Engineer: The target is a Panacea domain-containing protein from Lactobacillaceae.

Target sequence: MARAMDVADMIITEANDINHPVSNLQLQKIMYFLNVIHLLNTHTPLIDDARFEKWDYGPVIHSVYSEYSGHGANDIENPEQHTTLTRDARGQFNVISNRFNPNDLTDDERQFIRGNLGLFINFDPFTLVDESHLEPQWQDRRTNLYDDQRTINFYSDIGNQFWER

Starting minibinder: MTEKDIKILLAMFQLLIKIEEKLINAEKARKEDKKNGGFTDKEFARIKEELNEEKKEIMEFMIEFLKELE

The two are predicted to dock like this:
């Protein structure tokens, strides 16, 4: 299981390596559907440090969307440098700046992303939005977060696996 | 002032600059794209509010940091 930001940055890196850069909206949908496939295969999520939120344009990891919000609708050509400002227990100010390193993911996680990216990267982003809107849990506006078991239940029906068509 | 202190201060400025760039570029993209830069007006307003709150938090950290250097 991986951090949402590392998965995002791996997708951005791989998309650029194949000359198919992605927008922030497209990135969010790809992250979601890769997580769906991981749930179907293993009953565990790919991403474990954040939950998908139910936005009007479908599933979003809030922190990743905010990090890449400056790109608007434009393609993301490189992972961002991620900087965190903290105070430790002794009150000392600290700065942590990270550039994406693929080795922060396991070899299995990298192979999973590389092996499945092609299922989704060629979809129009709004087609992915429309497909996500078919889920009963997105239509259920009483809760704001996607639930893993509801995701598994819906996509376990092969008729709902639009990427197989 | 130590080299570490200088690096921390520079990082705080770099974060503030990055936030301003996000605000400017997101607003520009919204004006140039009928689909609001890939998200709705409600979602855009939420992101702007959060970026402005993050900016405020960094400025408060900067003030605290500078006071401790006195």
């Amino acid at each position: 299981m991986a951090r949402a930001m590392d998965v995002a940055d791996m997708i951005i890196t791989e998309a650029n390596d194949i000359n198919h850069p992605v927008s922030n909206l497209q990135l969010q949908k790809i992250m979601y559907f890769l997580n769906v496939i991981h749930l179907l295969n293993t009953h565990t999520p790919l991403i474990d440090d954040a939950r998908f939120e139910k936005w009007d344009y479908g599933p979003v990891i809030h922190s990743v969307y905010s990090e890449y919000s400056g790109h608007g609708a434009n393609d993301i050509e490189n992972p961002e440098q991620h900087t965190t400002l903290t105070r430790d227990a002794r009150g000392q100010f600290n700065v942590i700046s990270n550039r994406f390193n693929p080795n922060d993911l396991t070899d299995d996680e990298r192979q999973f992303i590389r092996g499945n990216l092609g299922l989704f990267i060629n979809f129009d982003p709004f087609t992915l939005v429309d497909e996500s809107h078919l889920e009963p849990q997105w239509q259920d506006r009483r809760t704001n977060l996607y639930d893993d078991q509801r995701t598994i239940n819906f996509y376990s029906d092969i008729g709902n696996q639009f990427w197989e068509r | 002032m130590t080299e570490k202190d200088i690096k921390i201060l520079l990082a705080m400025f770099q974060l503030l600059i990055k936030i301003e760039e996000k605000l400017i570029n997101a607003e520009k993209a919204r004006k140039e794209d009928k689909k609001n830069g890939g998200f709705t007006d409600k979602e855009f307003a939420r992101i702007k509010e959060e970026l402005n709150e993050e900016k405020k938090e960094i400025m408060e950290f900067m003030i605290e940091f500078l006071k401790e250097l006195e």

All structures and outcomes here are predictions from models, with no experimental test behind them.

In what direction, if any, would Thr40Gly move predicted binding to the target?

Analyst: Upward, so it becomes the working design. Thr40, in the loop between the binder's two helices, rests against target Asp56 and Tyr57, which glycine only grazes. Some contacts disappear, including binder Lys42's salt bridge to target Asp56, but binder Lys35 and Phe39 now reach target Tyr57 and Trp55, respectively. Glycine's flexibility may let the loop settle against these aromatic rings.

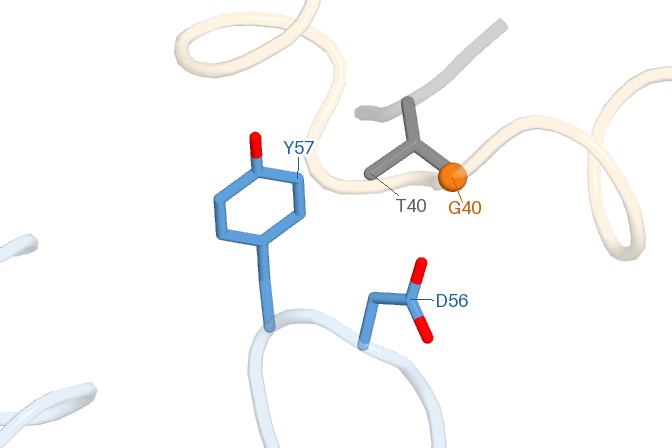
Thr40Gly beside target Asp56 and Tyr57, with the old side chain gray, the new one orange and target residues blue. The close-ups each come from a single predicted structure, whose polar contacts are dashed; the description keeps to bonds found in a majority of the models.

Engineer: Say what Lys18Leu does to the interaction with the target.

Analyst: It is predicted to loosen it greatly, so Lys18 stays. From the first helix, this lysine forms salt bridges with target Glu67 and Glu80 and a hydrogen bond to the backbone of target Gln81. Leucine can do neither and finds no lasting contact. This acidic patch apparently needs a positive partner.

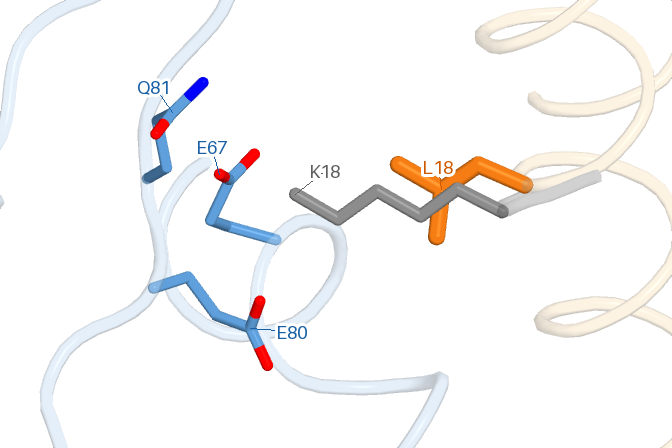
Lys18Leu with target Glu67, Glu80 and Gln81.

Engineer: Would Gly37Ala/Ile47Leu tighten or loosen the grip on the target?

Analyst: Tighten it, the models suggest, and both substitutions carry forward. In the loop, Ala37 keeps glycine's backbone hydrogen bond to target Tyr65. On the second helix, position 47 shifts from target Trp55 and Tyr65 to Ser66 and Ser69, while binder Asn36 gains contact with target Phe126. Alanine may steady the loop, or leucine may fit better; the two effects can't be separated.

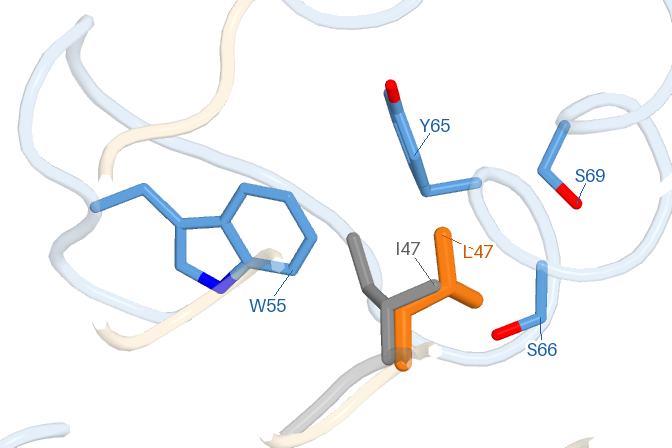
Ile47Leu with target Trp55, Tyr65, Ser66 and Ser69.

Engineer: Does the Glu43Arg/Glu50Leu variant hold on to the target more tightly?

Analyst: Seemingly not; its predicted grip is far looser, and it is dropped. Both positions lie on the second helix. Glu43 hydrogen-bonds to the backbone of target Asp56 despite their like charges, and Glu50 hydrogen-bonds to target His62. Arg43 instead lies against target Trp55, Tyr57 and Tyr65, and Leu50 against Trp55 and His62. The added packing apparently can't make up for the lost hydrogen bonds.

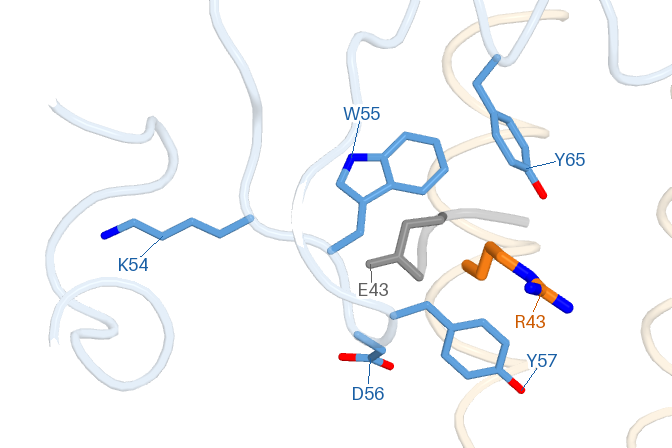
Glu43Arg with target Trp55, Asp56, Tyr57 and Tyr65.

Engineer: Which way, if either, would Leu15Phe/Glu43Leu move binding?

Analyst: Sharply downward in the prediction, so neither is kept. Leu15, on the first helix, touches target Thr83, and Glu43 has its hydrogen bond to the target's backbone. The variant can't be placed reliably on the target, so there are no new contacts to interpret. A bulky ring at 15 or the lost bond at 43 could be responsible.

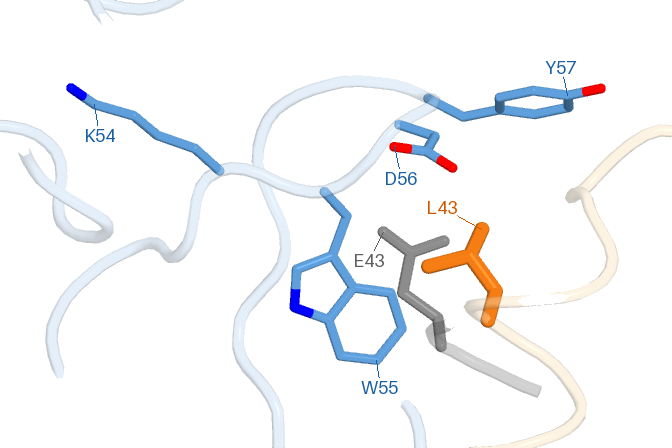
Glu43Leu near target Lys54, Trp55, Asp56 and Tyr57.

Engineer: What does Lys35Arg do to the interaction?

Analyst: Nothing notable; the modelled interaction holds, and Lys35 stays. Both side chains extend from the loop to lie against target Tyr57 and Phe126. Either long, positively charged residue seems to suit these rings.

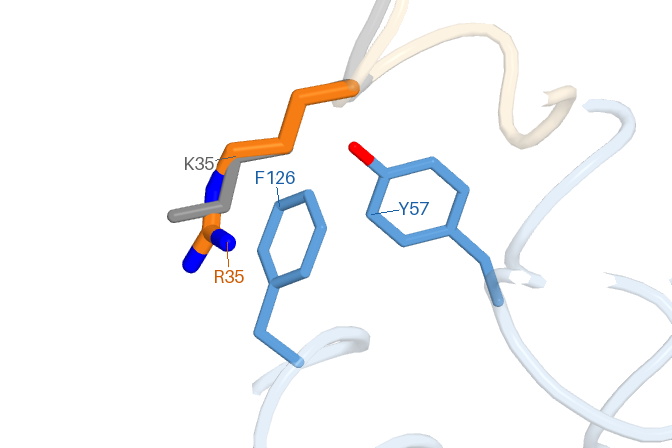
Lys35Arg with target Tyr57 and Phe126.

Engineer: Would Lys4Leu/Leu47Lys/Phe61Pro/Glu64Leu tighten or loosen the grip?

Analyst: Loosen it severely, by prediction, so the working design stands. Position 4, early in the first helix, loses its faint contact with target Phe93 and Asn94. Lys47 trades packing for a hydrogen bond to target Ser66. Pro61 retains target Phe93 but loses Leu85, and the salt bridges from binder Glu64 and Glu68 to target Arg87 both vanish. Proline may also distort the second helix, though no single cause is isolated.

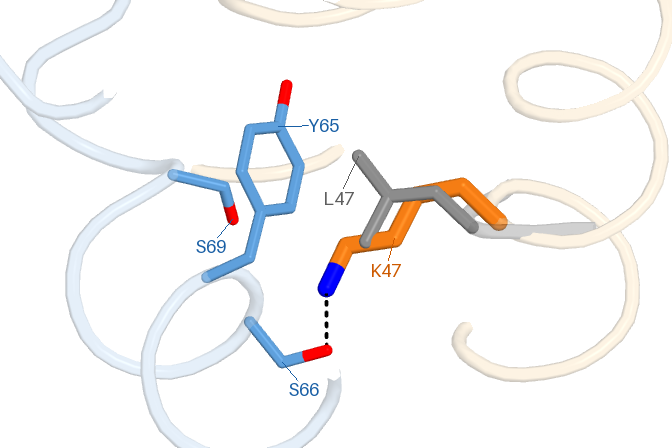
Leu47Lys with target Tyr65, Ser66 and Ser69.

Engineer: Does Asp33Asn/Leu47Phe hold on more tightly?

Analyst: Seemingly not; the computed grip loosens, and the pair is discarded. Loop residue Asp33 only brushes target Ala73, and asparagine makes no stable contact. Phe47 meets target Ser66 and Ser69 just as leucine does. The ring may be too bulky there, but the contacts don't explain the decline.

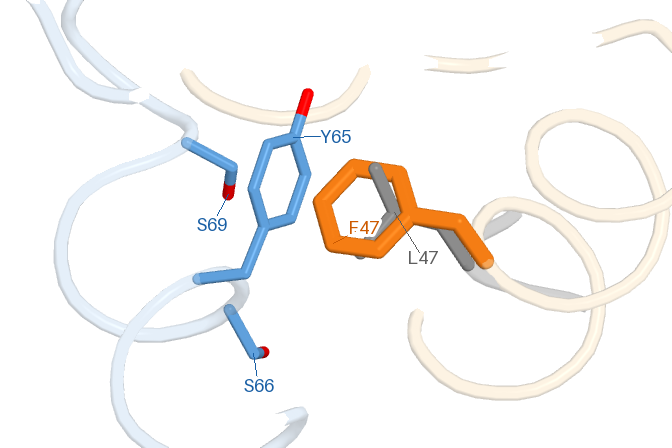
Leu47Phe with target Tyr65, Ser66 and Ser69.

Engineer: In what direction would Met12Ala/Leu15Lys/Asn25Ala/Arg30His move binding, if at all?

Analyst: Upward, as modelled, and all four join the working design. Along the first helix, Ala12 gives up most of methionine's contact with target Leu85 and Phe93. Lys15 lies against target Thr83 and Leu85 and adds a hydrogen bond to the Thr83 backbone. Ala25 still touches target Gly70 but loses asparagine's hydrogen bond, and position 30 has no lasting contact either way.

Binder Lys4, Ile8 and Ile58 also gain contacts with target Phe93, Asn94 and Leu85, respectively. A smaller residue at 12 may let this end sit closer, but the credit belongs to the group.

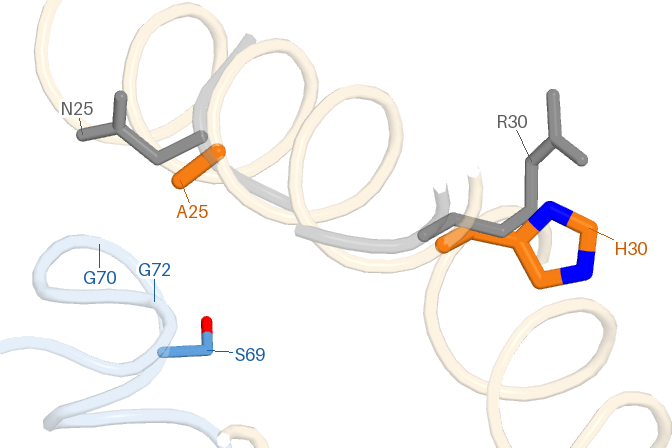
Asn25Ala and Arg30His, with target Ser69, Gly70 and Gly72.

Engineer: Say what Gly38Ala does to the interaction.

Analyst: It loosens the predicted interaction drastically, so Gly38 remains. Glycine only skims target Leu25, Trp55 and Tyr57. Alanine sits against Leu25 and Tyr57, but binder Lys35 loses target Tyr57 and binder Asn36 loses target Phe126. The methyl group probably displaces the loop, or the turn needs backbone angles that favor glycine.

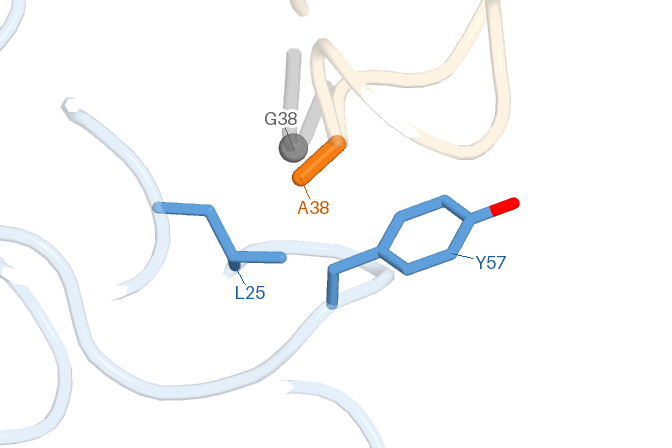
Gly38Ala with target Leu25 and Tyr57.

Engineer: Would Glu53Gln/Met59Ile tighten or loosen the grip?

Analyst: Neither is expected, and they aren't adopted. Both positions are on the binder's second helix, with no persistent target contact before or after, which probably explains the indifference.

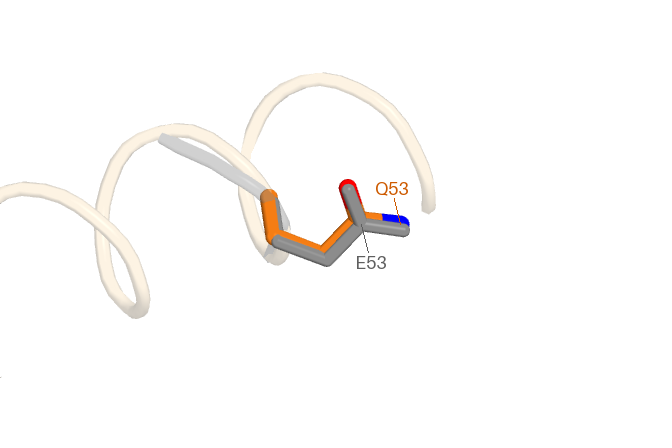
Glu53Gln, with no target residue close enough to be drawn.

Engineer: Does the Lys18Arg/Ala25Arg/Leu47Met/Phe65Leu variant hold the target more tightly?

Analyst: Seemingly not; its modelled hold is much weaker, so it is set aside. Arg18 keeps the salt bridge to target Glu80, and Arg25 adds a hydrogen bond to the backbone of target Gly70. Met47 moves from target Ser66 to Tyr65 and Ser69, while Leu65 still touches target Phe93. Binder Lys4 and Lys22 lose their hydrogen bonds to the backbones of target Phe93 and Ser66. That hints at a shifted fit, without accounting clearly for so large a drop.

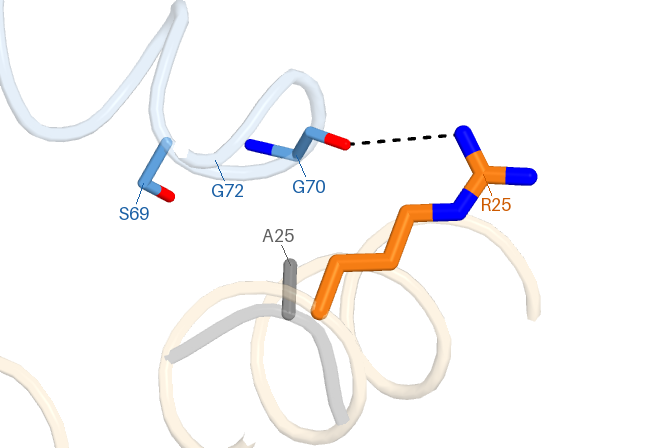
Ala25Arg with target Ser69, Gly70 and Gly72.

Engineer: Where would Lys7Leu/Lys22Arg/Ala25Val/Glu43Pro take binding?

Analyst: Far downward, the prediction says, and none is retained. On the first helix, Leu7 loses a marginal contact with target Val95, and Val25 touches target His71 as well as Gly70. Arg22 adds hydrogen bonds to target Ser66 and Ser69 but lacks lysine's salt bridge to Glu67. Pro43 keeps target Trp55 and loses Asp56. Every variant replacing Glu43 fares much worse, suggesting its hydrogen bond matters, although it is never changed alone.

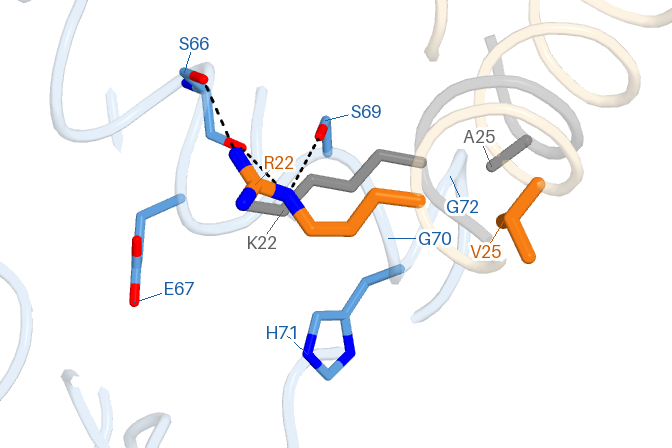
Lys22Arg and Ala25Val with target Ser66, Glu67, Ser69, Gly70 and His71.

Engineer: What does Lys4Arg/Lys35Arg do to the interaction?

Analyst: Little; the computed interaction holds, and both lysines stay. Arg4 reproduces lysine's hydrogen bonds to target Asn94 and the Phe93 backbone, and Arg35 again lies against target Tyr57 and Phe126. Binder Ile8 and Lys15 shed some packing at no evident cost. Arginine appears able to do both lysines' jobs.

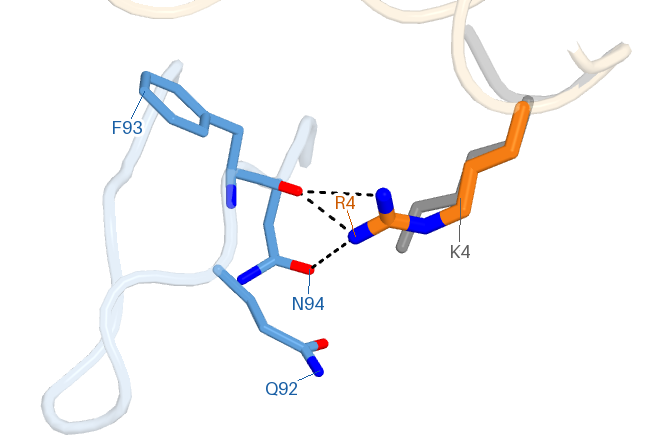
Lys4Arg with target Gln92, Phe93 and Asn94.

Engineer: Would Glu21Arg tighten or loosen the grip?

Analyst: Neither, according to the models, so Glu21 stays. This first-helix glutamate has no stable target contact, and arginine only brushes target Gly70 and Glu80. Without a salt bridge, reversing the charge seems to offer little. Binder Lys4 loses its hydrogen bond to target Phe93, with no clear penalty.

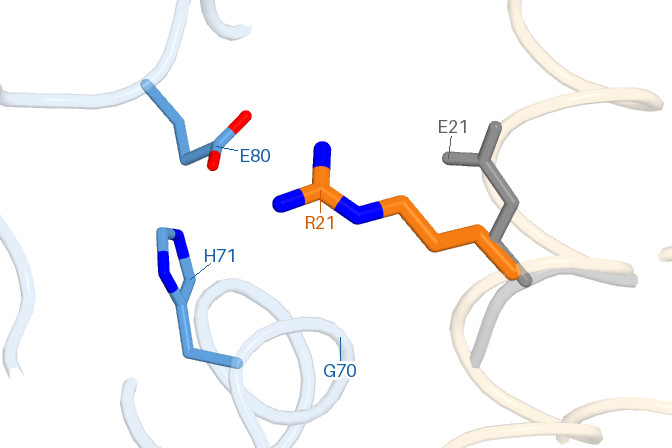
Glu21Arg with target Gly70, His71 and Glu80.

Engineer: Does the Ala11Tyr variant hold on more tightly?

Analyst: Seemingly not; its predicted grip stays similar, and Ala11 is kept. From the first helix, alanine touches target Val95, while tyrosine also reaches Thr83 and Ser97. Binder Lys15 loses contact with target Leu85, though, so the gain and loss may cancel.

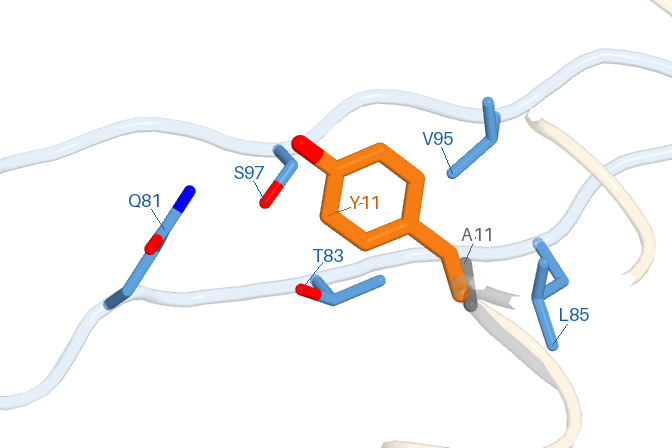
Ala11Tyr with target Thr83, Leu85, Val95 and Ser97.

Engineer: In what direction, if any, would Lys22Phe move binding?

Analyst: Downward in the models, so Lys22 remains. Phenylalanine preserves the packing against target Glu67 and Gly70, but can't form the salt bridge to Glu67 or the hydrogen bond to the Ser66 backbone. Binder Lys4 and Ile8 also lose contacts around target Asn94. Lysine's charged tip seems to matter beyond simply filling the space.

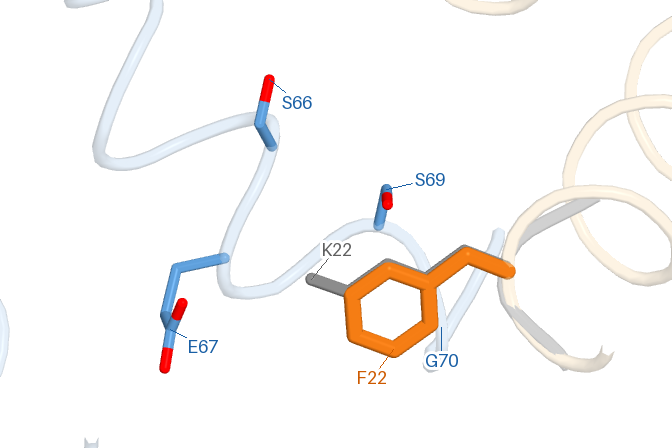
Lys22Phe with target Ser66, Glu67, Ser69 and Gly70.

Engineer: Say what Lys22Gly/Lys34Val/Phe61Asp/Glu68Ile does to the interaction.

Analyst: It is expected to loosen it, and none carries forward. Gly22 loses lysine's polar bonds, although binder Lys15 and Lys18 now pair with target Glu67. Loop position 34 only grazes target Tyr57 either way. Asp61 keeps target Phe93 but loses Leu85 and Thr86, and Ile68 gives up the salt bridge to target Arg87. Putting a charge against a hydrophobic patch is plausibly costly, but several losses coincide.

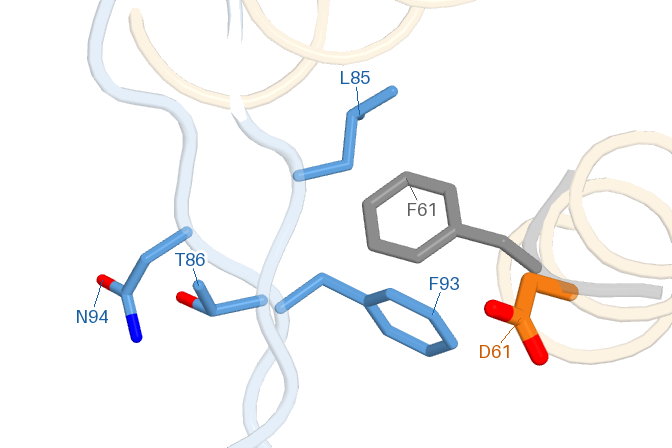
Phe61Asp with target Leu85, Thr86, Phe93 and Asn94.

Engineer: Which design is best overall?

Analyst: The working design, carrying Met12Ala/Leu15Lys/Asn25Ala/Arg30His/Gly37Ala/Thr40Gly/Ile47Leu. It has a confidently modelled interface and is predicted to bind far better than the starting design.

Its sequence: MTEKDIKILLAAFQKLIKIEEKLIAAEKAHKEDKKNAGFGDKEFARLKEELNEEKKEIMEFMIEFLKELE

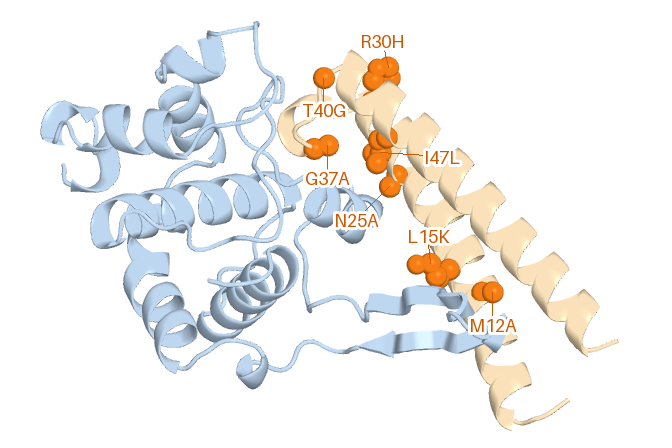
The whole final complex, with the target pale blue, the binder pale orange and side chains that differ from the start as orange spheres.

Engineer: What does this target want from a binder?

Analyst: On the first helix, the predictions favor lysines at 18 and 22, facing target Glu80 and Glu67; a hydrophobic replacement at either lowers predicted binding. Lys15 and lysine or arginine at 4 supply hydrogen bonds to the target's backbone.

In the loop, they favor glycine at 38 and 40, with lysine or arginine at 35 and Phe39 against the target's aromatic rings. Even alanine is best avoided at 38.

On the second helix, the evidence comes from combined substitutions and modelled contacts, so it is less certain. It favors Glu43 and Glu50 for hydrogen bonds to target Asp56 and His62, leucine at 47 against target Ser66, and Glu64 and Glu68 opposite target Arg87. Binder Phe61 and Phe65, with Ile8 and Ile58, cover the hydrophobic patch around target Leu85, Phe93 and Val95.

The predictions argue against proline in the second helix, a charge at 61, and trading established polar bonds for extra packing.